User: How can a binder cover a greasy patch of leucines and isoleucines while also suiting the charged and polar groups around it? That is the problem on this HxlR family transcriptional regulator from Chryseobacterium.

Target: MKENECPLYSSKIMLSIGDALEAVNGKWRIKIIAALLDEPKRFKQISNLIDGITDRMLSIELKKLEINLLVQRTSKYSSQAEYELTDHGRSLKPLIMELMNWGKLHREKVIGKQEVL

Starting minibinder: SNNMSAEEMKAAFAILAAAILALASAMADRGKATEEELDALRSMLSALGYIYANADPDDPEFKGRVKGVMDSVREIIAFYEKRN

Predicted starting complex, target first:
């Protein structure tokens, strides 16, 4: 049985990329990391890039990311602090870029036609 | 010989990248990795190695993206092995 790993569990997770990511990551975490891929940003800049996130939720998520060593602050003073990825956080960049590339191709085949209407 | 098509290989790559990111995010939420999670990453790294070796030589951009993800996986494994 294990020579051929139980494929229903693995295949279902693998075939439903969006569902798997949502189940594991929550709605905001990957988007916050994505917002920091190019440069450090202040809290309000991050909040403005992510539609629908509240300041309360962003504060909670940034704290979690800091505790887990994915994000760090550039200054101790909160009024001027920017958030940036750590080296560990930056190691996720190729993965995130690949998922963004795949999502763009999917939209072009499906949603692009739909949105023209 | 009898290889996956370029389209099949790109789909397999996307699935692997999603699974790796999902797993890495779960590990980050806990601040640690189980041995089972590290073994899964190692297995997916081997699968990426196959894709890298068999990628269309006329598509060097794709081959470079596969290598970038492989580098990410190696860094993730190293980060958590050092902590556990």
């Amino acid at each position: 049985m294990k020579e051929n790993e139980c494929p229903l569990y693995s295949s279902k997770i693998m075939l439903s990329i969006g569902d798997a990511l949502e189940a594991v990551n929550g709605k905001w975490r990957i988007k916050i990391i994505a917002a920091l891929l190019d440069e450090p940003k202040r809290f309000k800049q991050i909040s403005n890039l992510i539609d629908g996130i509240t300041d309360r939720m962003l504060s909670i998520e940034l704290k979690k990311l800091e505790i887990n060593l994915l994000v760090q602050r550039t200054s101790k003073y909160s009024s001027q602090a920017e958030y940036e990825l750590t080296d560990h956080g930056r190691s996720l960049k190729p993965l995130i870029m690949e998922l963004m590339n795949w999502g763009k191709l999917h939209r072009e085949k499906v949603i692009g036609k739909q949105e023209v209407l | 010989s009898n290889n996956m098509s370029a389209e099949e290989m790109k789909a397999a790559f996307a699935i692997l990248a999603a699974a790796i990111l999902a797993l890495a995010s779960a590990m980050a939420d806990r601040g640690k990795a189980t041995e089972e999670e590290l073994d899964a990453l190692r297995s997916m790294l081997s699968a990426l190695g196959y894709i890298y070796a068999n990628a269309d030589p006329d598509d060097p951009e794709f081959k470079g993206r596969v290598k970038g993800v492989m580098d990410s996986v190696r860094e993730i494994i190293a980060f958590y092995e050092k902590r556990n």

Reply: The 84-residue binder lays its first and third helices across a mostly helical site. All structures and binding effects here are computed rather than measured, so they may be mistaken.

User: What does the binder's F13L/E75S candidate do?

Reply: Phe13, in helix 1, rests on target Glu98, and Glu75, in helix 3, on target Ser91. Predicted affinity increases greatly, making this the current lead. Leu13 still meets Glu98, while Ser75 only grazes Ser91. Among other shifts, binder Ala17 reaches target Leu95 and binder Ser25 hydrogen-bonds to target Arg29. Smaller side chains may let the helices settle better, though neither mutation can be credited alone.

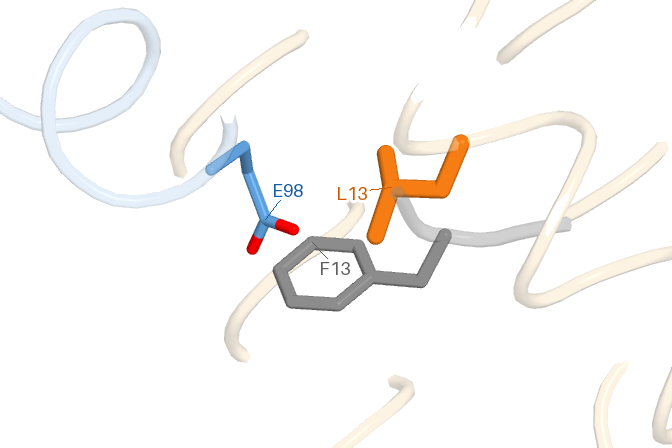
F13L beside target Glu98, with the old side chain gray, the new one orange and the target blue. Only one of the repeated predictions is pictured each time, with dashes for its possible hydrogen bonds; a bond that most other predictions lack is treated as absent in the text.

User: What about S75T on that lead?

Reply: Ser75 is just within reach of target Ser91. Threonine is computed to be strongly unfavorable, so serine stays. Thr75 sits against Ser91, but binder Ser25 loses its hydrogen bond to target Asn25, and binder Glu8 leaves target Tyr9. The added methyl may nudge the binder out of register.

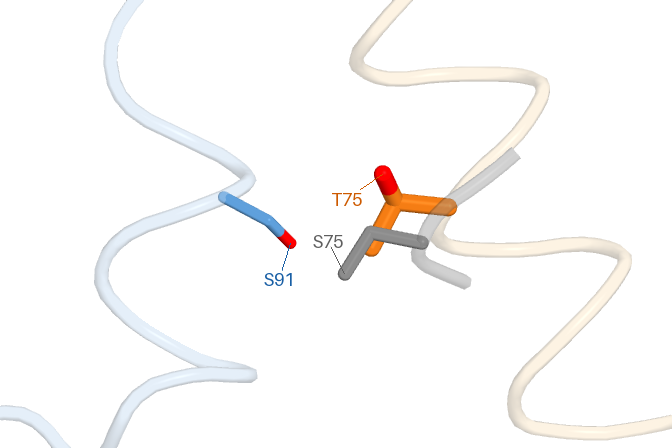
S75T next to target Ser91.

User: And L13M/S72T?

Reply: Leu13 touches target Glu98. Ser72, in helix 3, hydrogen-bonds to the target's Ser91 backbone and contacts its Leu95. This candidate underperforms badly in silico and is dropped. It has no reliable placement on the target, so its contacts are unknown. Branching at position 72 could crowd the backbone, but methionine may contribute too.

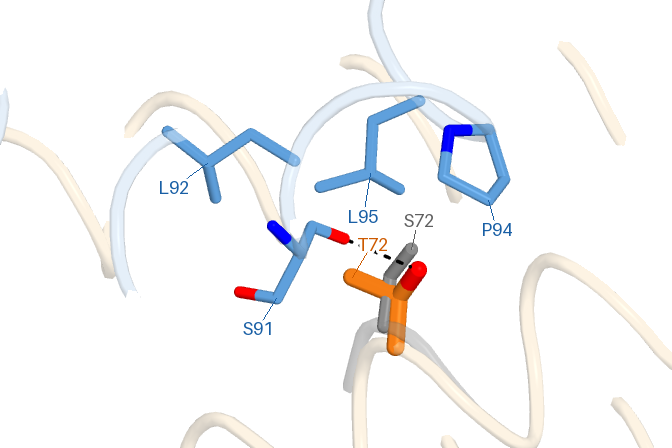
S72T with target Ser91, Leu92, Pro94 and Leu95.

User: How does I76S fare?

Reply: Ile76, in helix 3, lies on target Leu92. Serine is predicted to impair binding, so isoleucine remains. Ser76 only brushes target His88 and Leu92, probably leaving that nonpolar surface poorly covered despite some new contacts elsewhere.

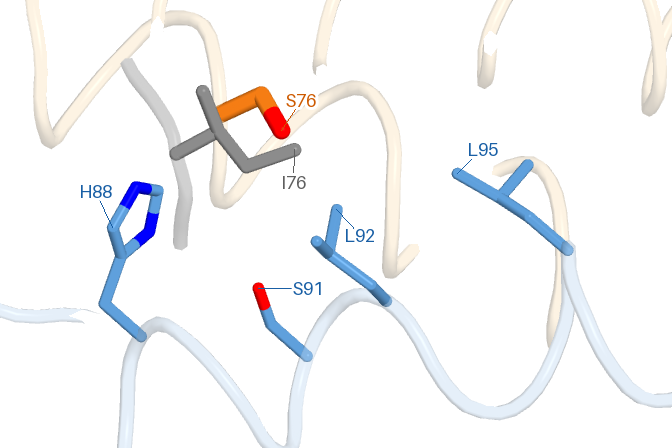
I76S near target His88, Ser91, Leu92 and Leu95.

User: What happens with L21I/A28R?

Reply: Both are in helix 1. Binder Leu21 nestles among target Ile30, Leu92, Leu95 and Ile96, while Ala28 touches target Asn68 and makes a backbone hydrogen bond with it. Predicted affinity decreases sharply, and the lead stands. No dependable complex emerges. Isoleucine may be the wrong shape for the hydrophobic cluster, or arginine too large for alanine's place.

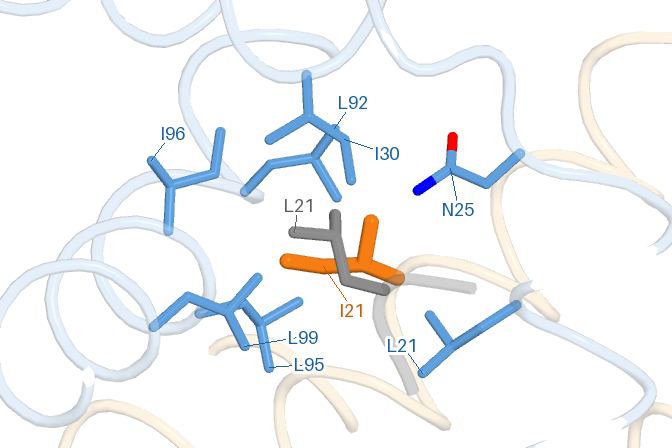
L21I among target Ile30, Leu92, Leu95, Ile96 and Leu99.

User: And A17S/F79D?

Reply: Ala17, in helix 1, meets target Leu95 and Glu98, and Phe79, in helix 3, covers target Leu69 and His88. The pair is far inferior by the score and is set aside. How it would dock is uncertain. Both mutations put polar groups at packing positions, where shedding water is probably costly, but their effects cannot be separated.

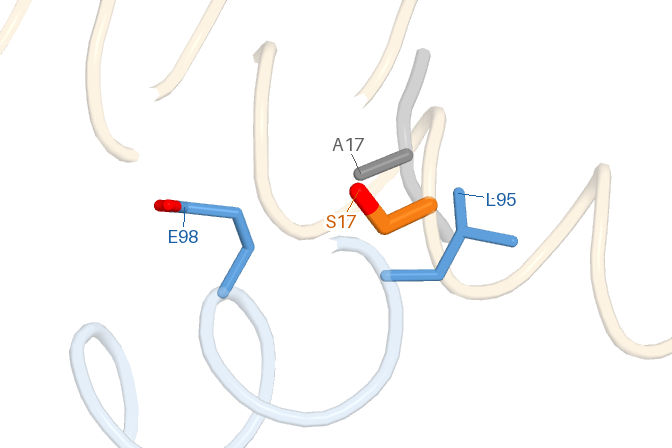
A17S beside target Leu95 and Glu98.

User: What does Y80L do?

Reply: Tyr80, late in helix 3, leans on target His88. Leucine is predicted to impair binding severely, so tyrosine is kept. There is no trustworthy bound model to inspect, but leucine lacks both the flat ring and the hydroxyl that could suit a histidine partner.

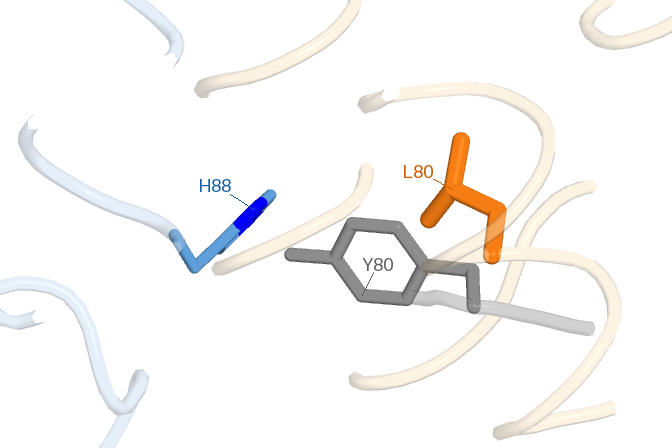
Y80L next to target His88.

User: How about D29Y?

Reply: Asp29, in helix 1, forms a salt bridge with target Arg29. The candidate underperforms in silico and is not retained. Tyr29 lies against target Arg29 and Lys64, while binder Glu8 and Ile15 lose touch with target Tyr9 and Ile17, respectively. A neutral ring apparently does not make up for the charge pair.

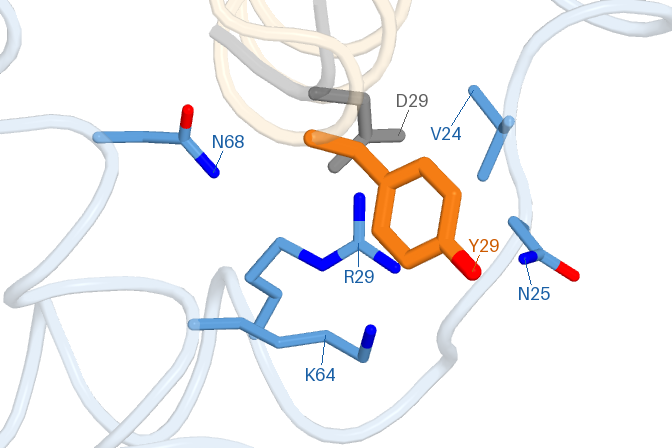
D29Y with target Arg29, Lys64 and Asn68.

User: What comes of L13K?

Reply: Leu13 sits against target Glu98. Predicted affinity decreases, so leucine stays. Lys13 keeps that contact and forms a salt bridge with Glu98, but binder Arg65 loses its own bridge to the same residue. Lysine seems merely to displace an existing partner, and binder Val69 also slips off target Pro94.

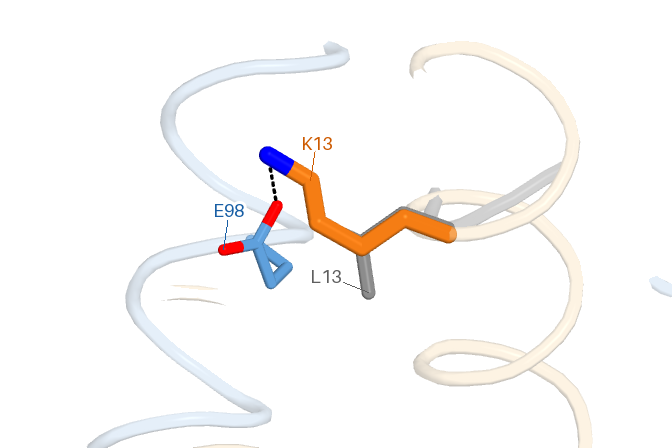
L13K beside target Glu98.

User: And S72W?

Reply: Ser72 bonds to the backbone of target Ser91 and touches target Leu95. Tryptophan is computed to be highly unfavorable, leaving the lead unchanged. The binder finds no convincing position on the target. A bulky indole probably cannot fit where a small hydroxyl approaches the backbone so closely.

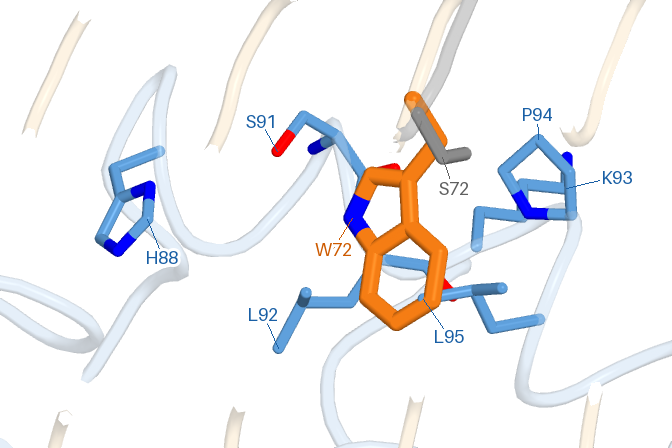
S72W laid onto the earlier design's pose, with target His88, Ser91, Pro94 and Leu95.

User: What about D29Q/I76M?

Reply: Asp29 pairs with target Arg29, and Ile76 contacts target Leu92. This candidate is inferior by the score and is passed over. Gln29 only skims target Val24, Arg29 and Asn68, and Met76 hardly reaches target Leu92 and Leu95. Lost charge, looser packing or both could be responsible.

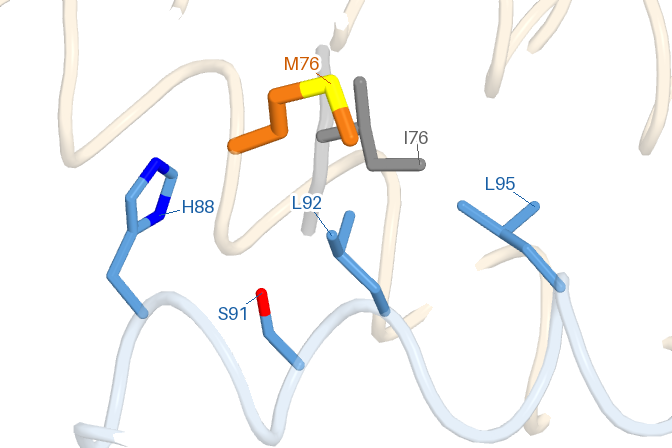
I76M near target His88, Ser91, Leu92 and Leu95.

User: How does A17R/A28V compare?

Reply: Ala17 faces target Leu95 and Glu98, while Ala28 has its contact and backbone hydrogen bond with target Asn68. Predicted affinity decreases steeply, so both alanines remain. The modelled arrangement is too uncertain to assign contacts. Either larger side chain might hold helix 1 away from the target, whatever attraction arginine has for Glu98.

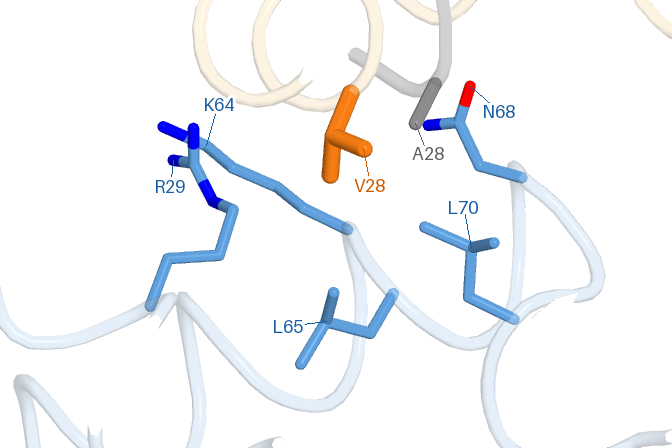
A28V with target Arg29, Leu65, Asn68 and Leu70.

User: And V69S/F79V?

Reply: In helix 3, Val69 rests on target Pro94, and Phe79 on target Leu69 and His88. The pair underperforms by a wide margin in silico and is discarded. The binder shifts, with Ser69 only glancing off target Pro94, Leu95 and Glu98, and Val79 keeping His88 but losing Leu69. Reduced nonpolar coverage at either position is a plausible cause.

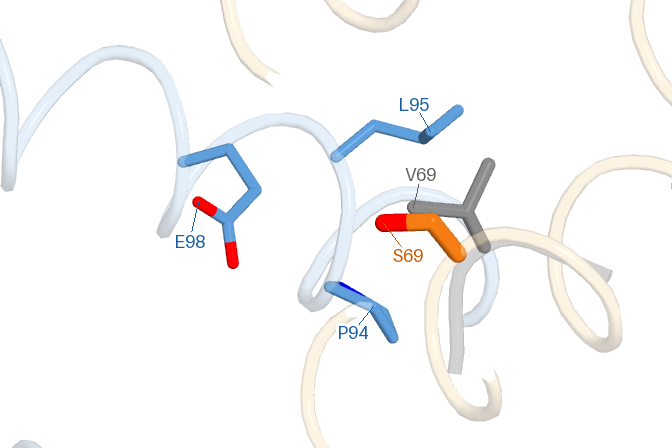
V69S near target Pro94, Leu95 and Glu98.

User: What does S25T do?

Reply: Ser25, in helix 1, hydrogen-bonds to target Asn25 and Arg29. Predicted affinity is essentially unchanged, and the lead keeps serine. Thr25 still bonds to Asn25 and now presses against it, but gives up the bonds to Arg29. Added packing may roughly offset that loss.

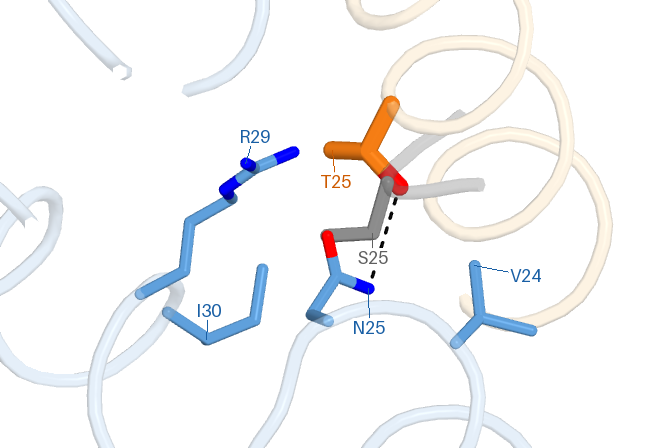
S25T with target Val24, Asn25, Arg29 and Ile30.

User: What about A14P?

Reply: Ala14, in helix 1, touches target Trp102. Proline is predicted to improve binding and joins the current lead. Pro14 meets the same tryptophan, and binder Glu8 loses target Tyr9, so the contacts do not explain the gain. Proline usually strains a helix, but its ring may fit well against this indole.

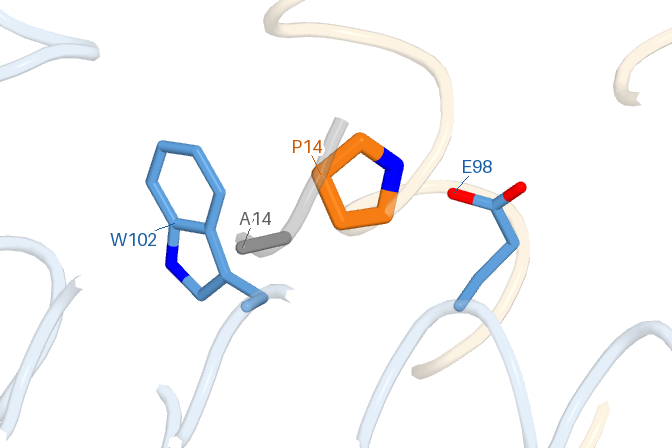
A14P beside target Glu98 and Trp102.

User: How does E7I/S72L fare on that lead?

Reply: Glu7, early in helix 1, scarcely meets target Tyr9, while Ser72 still engages the target's Ser91 backbone and Leu95. The candidate is markedly inferior by the score and is left behind. No credible docking results. Leucine may crowd position 72 while removing its hydroxyl, consistent with S72W, though E7I could share the blame.

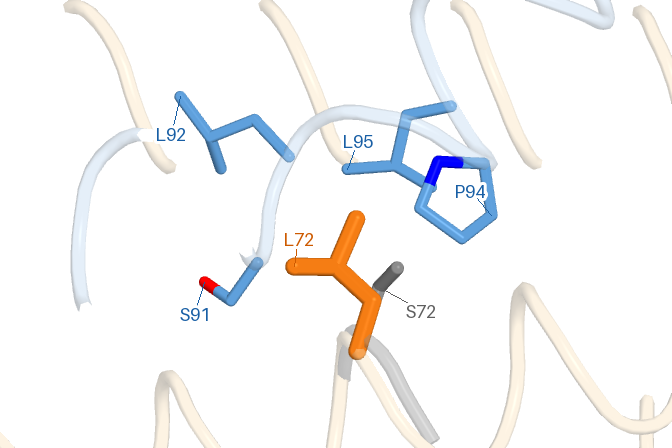
S72L laid onto the earlier design's pose, with target Ser91, Leu92, Pro94 and Leu95.

User: And A17V?

Reply: Ala17 lies against target Leu95 and Glu98. Valine is computed to be unfavorable, so alanine stays. Val17 has the same partners, so the contacts offer no explanation. Its branched side chain may be too wide here, or less comfortable in a helix.

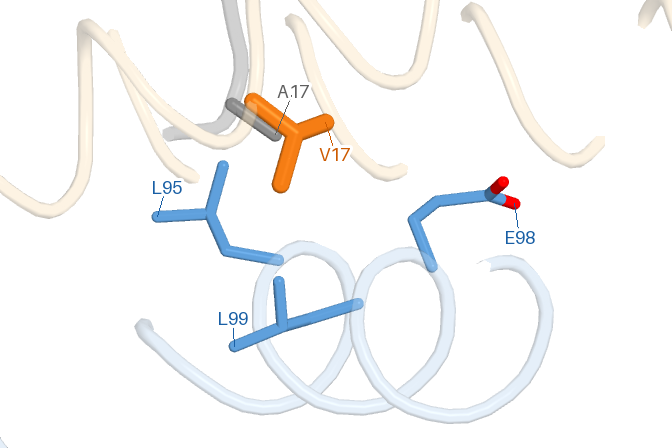
A17V near target Leu95, Glu98 and Leu99.

User: What happens with S25L?

Reply: Ser25 holds hydrogen bonds to target Asn25 and Arg29. Leucine outperforms it in silico and is carried forward. Leu25 gives up those bonds to lie against target Asn25 and Ile30, while binder Ala18 and Ala28 gain target Leu99 and Leu70, respectively. As with threonine, packing seems able to replace polar contacts here, and leucine's longer reach may extend the hydrophobic interface.

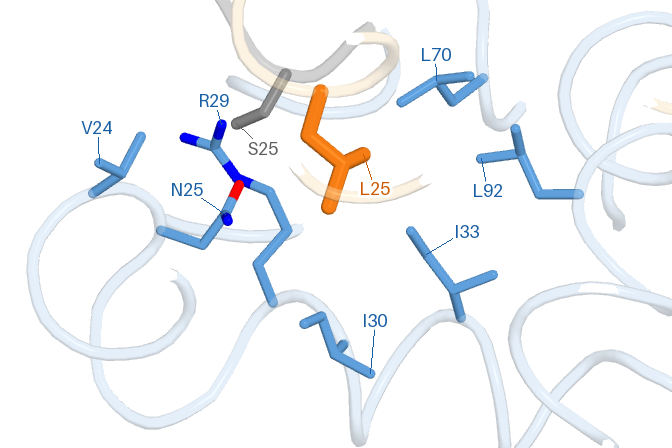
S25L among target Asn25, Arg29, Ile30 and Leu70.

User: Which design ranks highest overall?

Reply: F13L/A14P/S25L/E75S, whose predicted affinity is far above the start's and whose interface is modelled with confidence.

Its sequence: SNNMSAEEMKAALPILAAAILALALAMADRGKATEEELDALRSMLSALGYIYANADPDDPEFKGRVKGVMDSVRSIIAFYEKRN

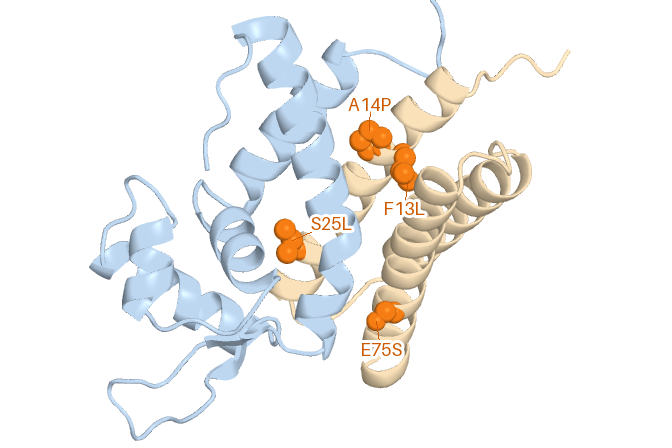
The whole final complex, with the target pale blue, the binder pale orange and the side chains that differ from the start as orange spheres.

User: So what does this target want from a binder?

Reply: The predictions favor a nonpolar center on helix 1, with binder Leu21 among target Ile30, Leu92, Leu95 and Ile96, binder Leu25 reaching Ile30, and binder Pro14 on target Trp102. On helix 3, they favor Ile76 against target Leu92 and aromatic Tyr80 against target His88. Binder Val69 and Phe79 add coverage, though they, like Leu21, are changed only in paired mutations.

Where the chains come close, the predictions prefer small binder residues: Ala17, Ser75, Ser72 with its bond to the target backbone and, less certainly, Ala28. At the edges, they favor binder Asp29 paired with target Arg29, and binder Arg65 paired with target Glu98, with neutral Leu13 of the binder alongside. They argue against adding bulk or branching at the close positions, trimming the hydrophobic side chains of helix 3, removing the charge at position 29, or adding a charge that competes for an existing salt bridge.